Fitting a nanobody to a PilZ domain-containing protein from Cystobacterineae

This site posed a problem of mixed chemistry. It was mostly a face of β-strands, where aromatic and aliphatic side chains lay among arginines and acidic residues. A binder had to cover the greasy parts without burying a charge or polar group that had no partner. All structures and binding effects here were computed, and none of the designs was made or tested.

Target: MSSSSSQGRDKRVYPRIQVALTAHCRIGNRFIRDAVADLSEGGLYLRTREPAREGTAVRVALALPFADGPRYCTLVGSVARVDRDSRGLTKGLGVSFETIETEVPDREALKGFLAKAG

Starting nanobody: QVQLQESGGGLVQAGGSLRLSCAASGRTDSIKIMGWFRQAPGKEREFVAAIFLEPGSTNYADSVKGRFTISRDNAKNTVYLQMNSLKPEDTAVYYCAAAILRGRQFEFAYWGQGTQVTVSS

Structure prediction before any mutation:
Amino acid sequence: MSSSSSQGRDKRVYPRIQVALTAHCRIGNRFIRDAVADLSEGGLYLRTREPAREGTAVRVALALPFADGPRYCTLVGSVARVDRDSRGLTKGLGVSFETIETEVPDREALKGFLAKAG
Amino acid sequence: QVQLQESGGGLVQAGGSLRLSCAASGRTDSIKIMGWFRQAPGKEREFVAAIFLEPGSTNYADSVKGRFTISRDNAKNTVYLQMNSLKPEDTAVYYCAAAILRGRQFEFAYWGQGTQVTVSS
Repeated sequence: MSSSSSQGRDKRVYPRIQVALTAHCRIGNRFIRDAVADLSEGGLYLRTREPAREGTAVRVALALPFADGPRYCTLVGSVARVDRDSRGLTKGLGVSFETIETEVPDREALKGFLAKAG
Repeated sequence: QVQLQESGGGLVQAGGSLRLSCAASGRTDSIKIMGWFRQAPGKEREFVAAIFLEPGSTNYADSVKGRFTISRDNAKNTVYLQMNSLKPEDTAVYYCAAAILRGRQFEFAYWGQGTQVTVSS
């Protein structure tokens, strides 16, 4: 059991949350529009049929909803996992973020969104 | 139905700068991305930079990040490529391209005729 003080709760890592956000994506040399189905500080899940290999560079541009309006950001990462349907076709991509390449304002917007939505 | 007209190419010494322009005319309502590709002699055409017209997000090839900037005039169907710190390896024909959304994929369906950029050492 963690400390009874509330101080420990303020340092929690933000979890992966379920979302439904349309995103404009670059996957390798292809540009697509598909939905982000979940989002965390370290990654996202893109519901897409776009084929890709693990390690493929991914840029995801989306609008994060805030009470005072959307915050547009671009999240940068690579394909960490390819989900396939029973026929072997891509049904989704797990993307792991590369924090160094995502710009500071975009990383801060993501953290703010996860803090409010979680 | 969409015409793309490039301008601004030319000869420049290494370390110099050029600004390319691309104006889109015709039935432009379906265009979602405008961008630049380039092709050096004997090489495949390669992506350089692109901008989603809504909401304005940009994408760059790794070889040009920090040196090239794509931008647009919101009141016009015109995009620009500012090319700084040019290298001989940037020598190529530069093509403006425009993409439409076909299903869930953006397809670069319209292409300009290209403008030559030559960077001398």

Numbering is sequential along each chain, with no antibody scheme, and mutations always refer to the nanobody. At the start, its I33, F47, A50, F52, N59, F106 and F108 surrounded target F31, while CDR3 made backbone hydrogen bonds to the strand bearing that residue. Each step was built on and compared with the current lead, initially this design.

Step 1, F52Y in CDR2, was predicted to destabilize the complex greatly. Phenylalanine had rested against target H24 and F31, whereas tyrosine kept only H24. The added hydroxyl may have fitted poorly and pushed the ring out of position.

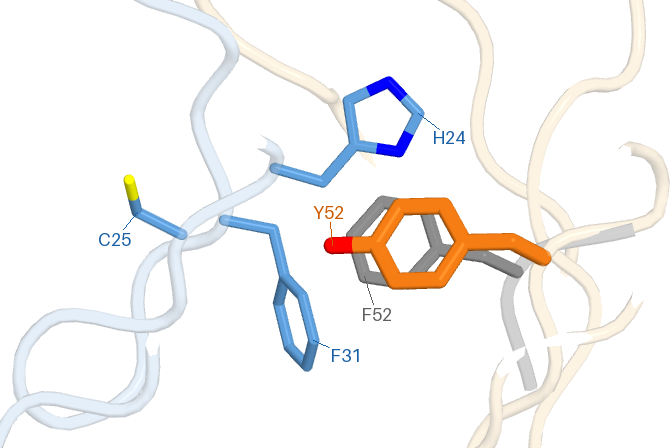
F52Y near target H24, C25 and F31, with the old side chain gray, the new one orange and target residues blue. In every panel, a dashed line is a polar contact in that particular model; some don't hold up in repeat predictions, and the text doesn't count them.

In step 2, F108M in CDR3 gave a much poorer predicted binder. The original ring had leaned on target F31, and the variant could not be placed reliably. A flexible methionine was probably a poor substitute for that flat surface.

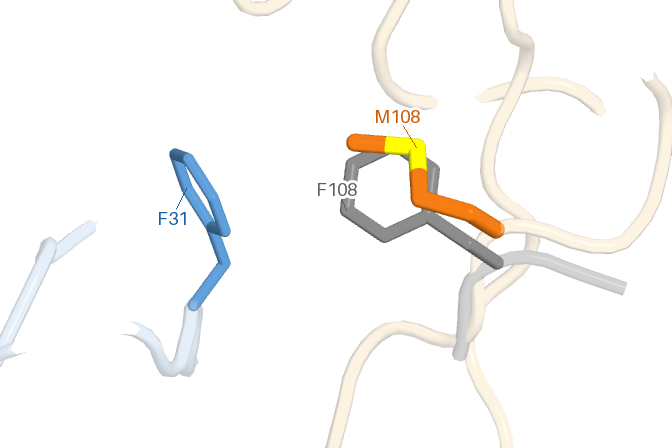
F108M beside target F31.

With F52Q/R104K/F106D in step 3, the modelled interaction got much weaker, and no dependable binding mode emerged. Both rings had touched target F31, and R104 had formed a salt bridge with target D34. Replacing two rings with polar groups was a plausible cause, but the effects could not be separated.

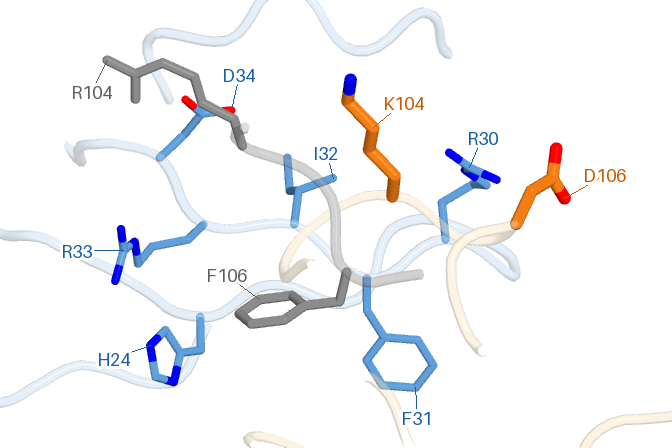
F106D and R104K laid onto the earlier pose, near target H24 and R30 through D34.

Step 4, Q105L/F106S/F108W, was predicted to bind far worse. Leucine could not reproduce the hydrogen bonds from Q105 to target R30 and E50, and both CDR3 phenylalanines on target F31 changed size. The variant's placement was too uncertain to reveal new contacts.

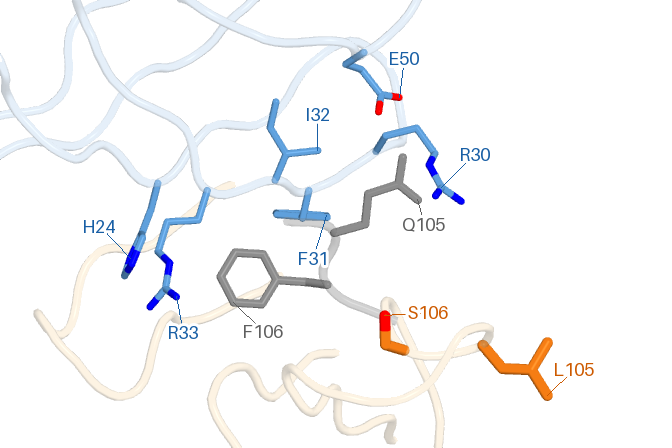
F106S and Q105L laid onto the earlier pose, near target H24, R30 through R33, and E50.

T58I in step 5 left predicted binding about the same. This CDR2 threonine had only grazed target R59. Isoleucine made a backbone hydrogen bond to it, while nanobody A50 lost contact with target F31.

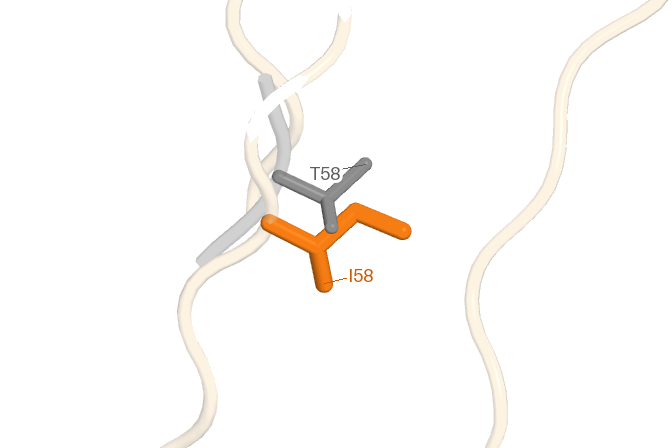
T58I, with no target residue close enough to draw.

Step 6, T58M, also made no real difference to the modelled interaction. The same backbone bond to target R59 appeared, suggesting that the side chain here contributed little directly.

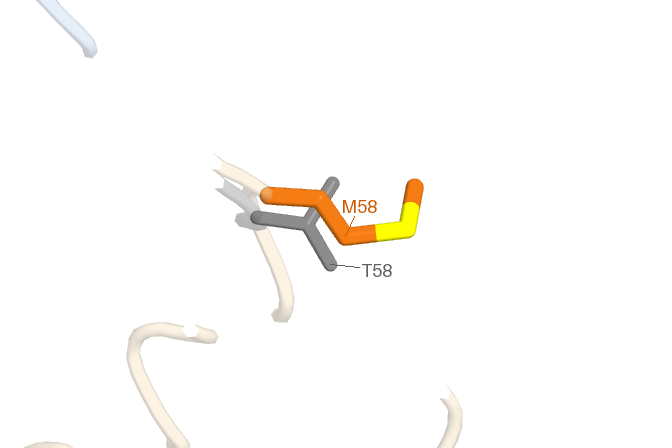
T58M, with no target residue within drawing range.

In step 7, F52Y/L101G/F108Y was a far poorer predicted binder, with no trustworthy docking position. It removed the CDR3 leucine that had lain along target R33 and added hydroxyls to both mutated rings beside target F31. F52Y had been costly alone, so the other mutations could not be judged.

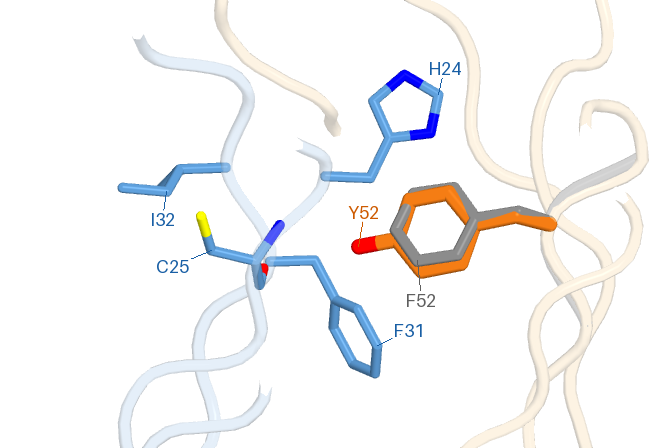
F52Y laid onto the earlier pose, near target H24, C25, F31 and I32.

F106Y in step 8 was predicted to bind about equally well. Tyrosine retained the contacts with target F31, I32 and R33 and the backbone bond to F31, and it traded packing against target H24 for a hydrogen bond. Unlike at position 52, the hydroxyl found a partner, which may explain the tolerance.

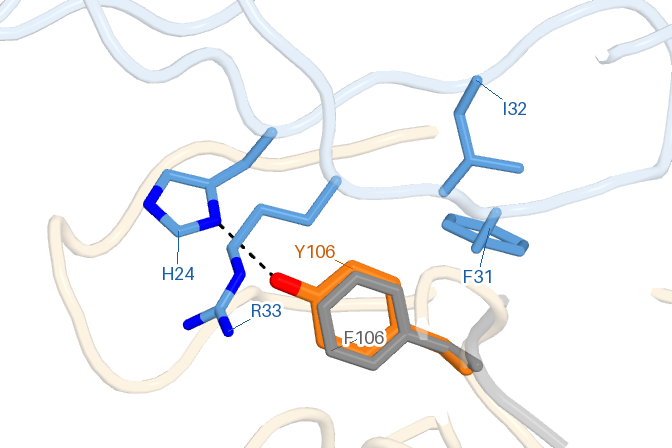
F106Y among target H24, F31, I32 and R33.

Step 9, Q105R, was predicted to stabilize the complex and became the current lead. Glutamine's hydrogen bonds to target R30 and E50 gave way to a salt bridge with E50. Pairing a positive charge with that loop glutamate apparently outweighed the lost bond to R30.

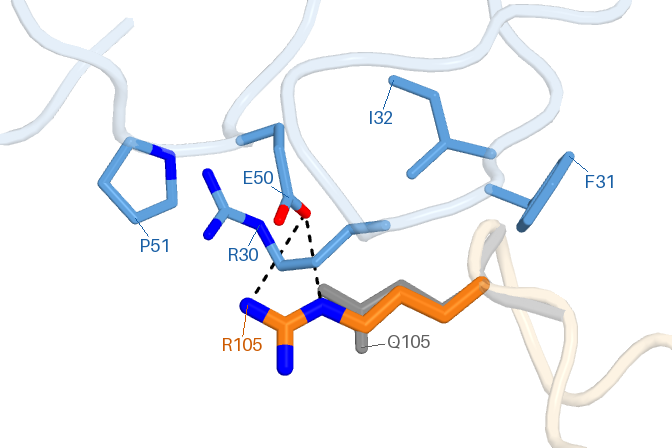
Q105R near target R30, F31, I32, E50 and P51.

The modelled interaction got much weaker with F52H/P55W/F106I in step 10. In CDR2, tryptophan spread beyond proline's contact with target Y72 to T22 through H24 and A61 through A63. However, histidine lost target F31 while hydrogen bonding to H24, and isoleucine lost target R33. The wider coverage did not rescue the combination.

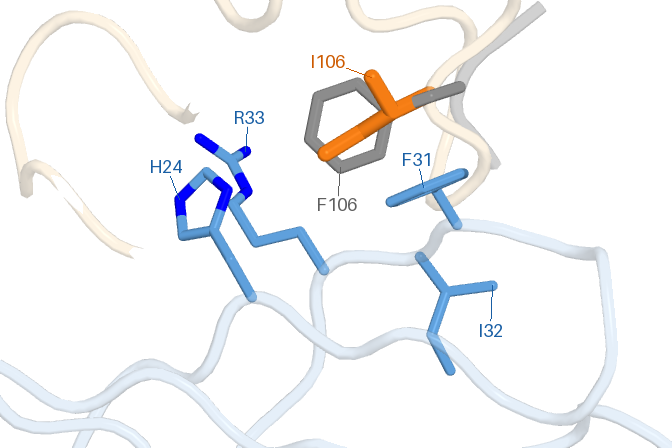
F106I near target H24, F31, I32 and R33.

Step 11, N59D/F106Y/F108M, was predicted to destabilize the complex severely, and its geometry was uncertain. Nanobody N59 had touched target R26 and F31 and hydrogen bonded to target R59. Aspartate might have suited those arginines, but it came with F108M, which had already been damaging alone.

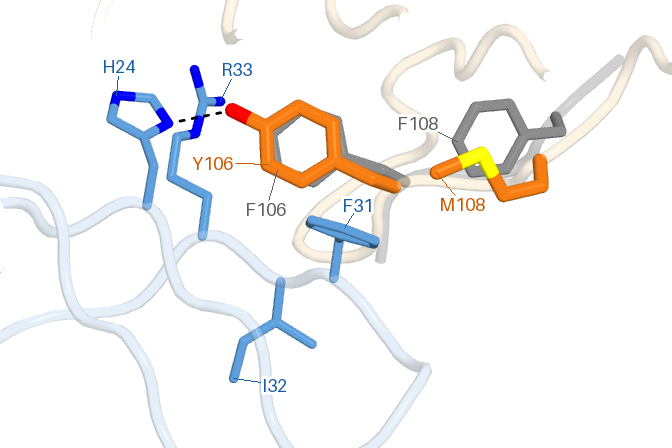
F106Y and F108M near target H24, F31, I32 and R33.

P55F in step 12 gave a comparable predicted binder and was not kept. Phenylalanine held on to target Y72 and also reached H24, A61 and L62. The patch accommodated a ring, but the contacts did not explain why it brought no gain.

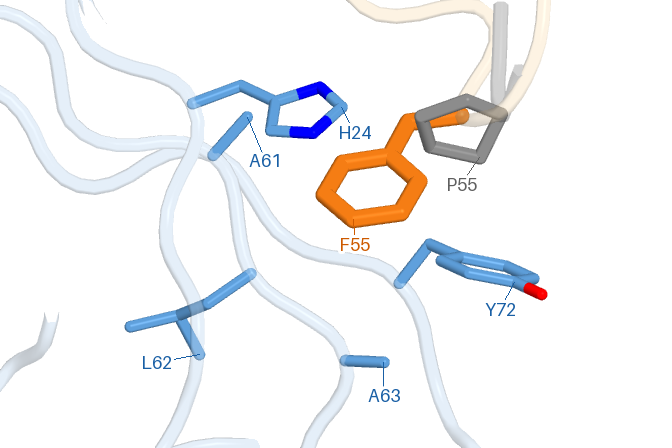
P55F beside target H24, A61, L62, A63 and Y72.

Step 13, I33L/P55F/T58P, was predicted to bind better and became the current lead, retaining Q105R. Leucine in CDR1 stayed on target F31, and F55 covered the same patch as in step 12. Proline kept the backbone bond to target R59 that T58 had made in the preceding lead.

Elsewhere, nanobody F52 reached target C25, E54 gained packing and a hydrogen bond with target Y72, and K65 no longer sat close to the like charge of target R59. Proline may have helped shape CDR2, but no single mutation could be credited.

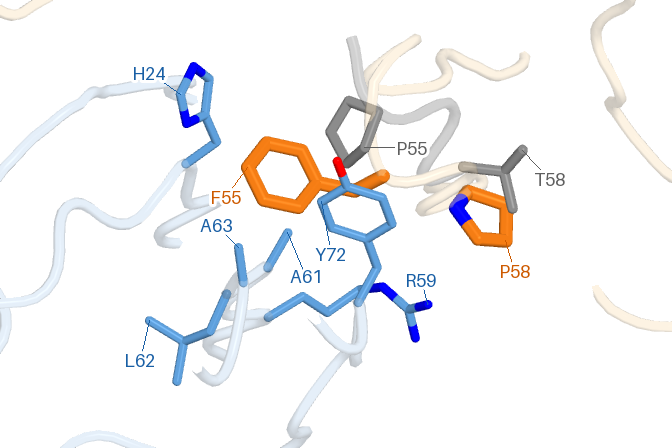
P55F and T58P near target H24, R59, A61, L62, A63 and Y72.

In step 14, L33N/L101D/R104D was a much poorer predicted binder. D101 formed a salt bridge with target R33, but N33 scarcely reached target F31. D104 merely brushed target I32, losing arginine's backbone bond to R33 and its contact with D34, whose negative charge may have repelled the aspartate. Nanobody E54 also lost its hydrogen bond to target Y72.

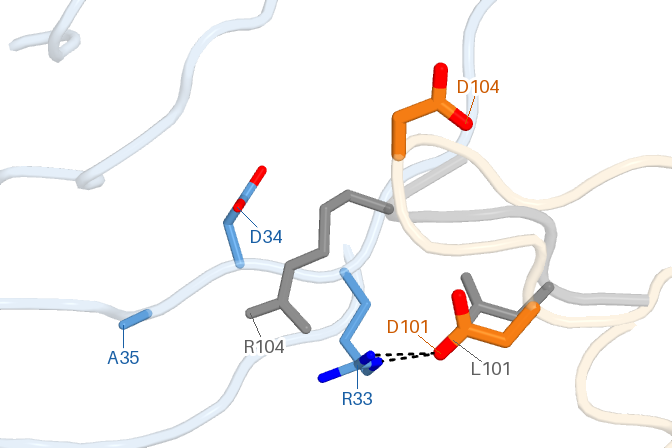
R104D and L101D near target R33, D34 and A35.

L33I/F55P/F106Y in step 15 made the modelled interaction weaker. Isoleucine still touched target F31 and tyrosine again bonded to target H24, but proline gave up H24 and L62, and nanobody E54 stopped resting against target Y72. Since F106Y had been neutral earlier, the reversions at 33 and 55 were the likelier cause.

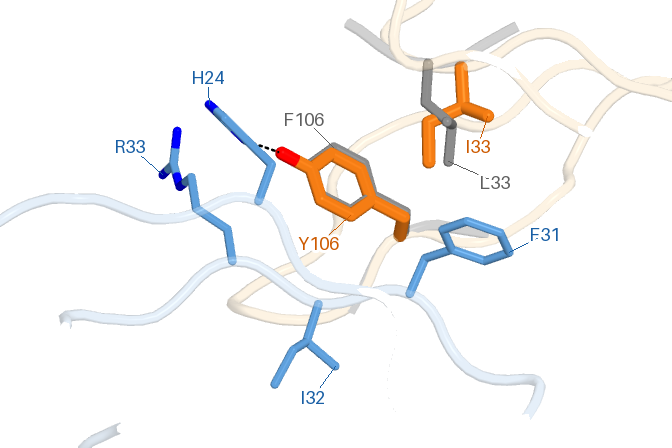
F106Y and L33I near target H24, F31, I32 and R33.

Step 16, F106E, left predicted stability essentially unchanged and was not adopted. Glutamate kept the packing and backbone bond with target F31, lost H24 and I32, and formed a salt bridge with target R33. Nanobody K32 gained contact with target H24, while F47 lost target R26. The charge pair probably offset the missing ring.

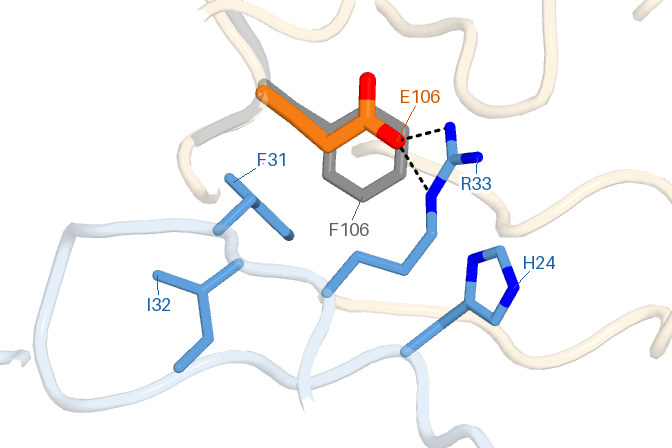
F106E among target H24, F31, I32 and R33.

In step 17, F52V was predicted to bind worse. Valine retained target H24 but lost C25 and F31, and nanobody E54 no longer lay against target Y72. The small side chain was probably too short to fill the space.

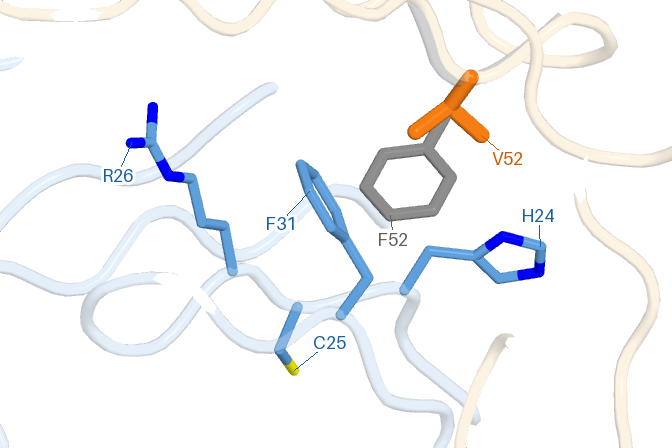
F52V near target H24, C25, R26 and F31.

Step 18, L101Y/F106H/F108I, was predicted to destabilize the complex strongly. Tyrosine stayed against target R33 and added a hydrogen bond to its backbone, while histidine bonded to target H24 but lost R33. Isoleucine had no persistent target contact, and nanobody R104 slipped off target D34. Losing the F108 ring was a likely contributor, given step 2.

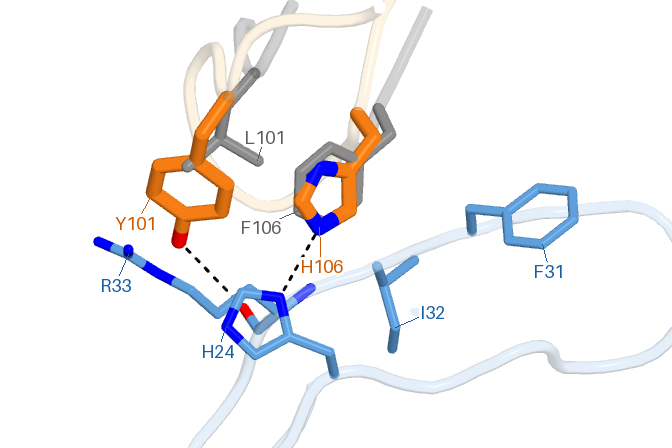
F106H and L101Y near target H24, F31, I32 and R33.

The best design came from step 13 and carried I33L/P55F/T58P/Q105R. It was a far better predicted binder than the start, with a confidently modelled interface.

Final nanobody: QVQLQESGGGLVQAGGSLRLSCAASGRTDSIKLMGWFRQAPGKEREFVAAIFLEFGSPNYADSVKGRFTISRDNAKNTVYLQMNSLKPEDTAVYYCAAAILRGRRFEFAYWGQGTQVTVSS

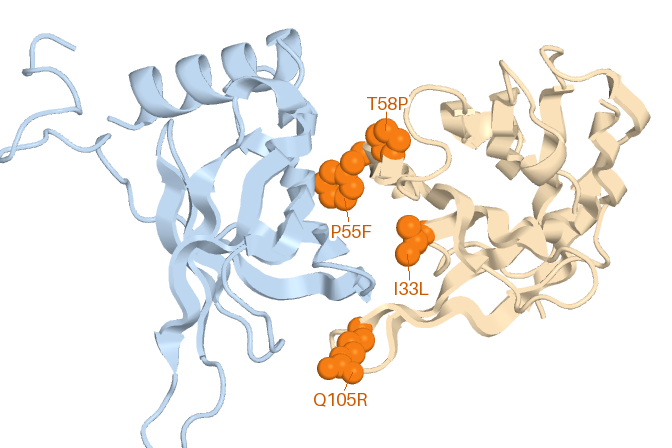
The final complex, with the target pale blue, the nanobody pale orange and side chains that differ from the start as orange spheres.

Overall, the predictions favored a largely hydrophobic collar around target F31, built from nanobody L33, F47, A50, F52, F106 and F108. Phenylalanine was preferred at 52 and 108, where every variant with a replacement did worse. Position 106 was more forgiving, accepting tyrosine or glutamate when the backbone bond survived and the new side chain found a polar partner.

Around that core, the models favored arginine at 105 for target E50, despite its closeness to target R30. They also favored L33, F55 and P58 as a set, with F55 lying over target A61, L62 and Y72. The best design retained L101 and R104 along target R33 and D34, and N59 and Y60 against target R26, though none was tested alone. The main thing to avoid was giving up coverage of target F31, since new polar bonds or extra bulk elsewhere did not rescue the predicted binding of such variants.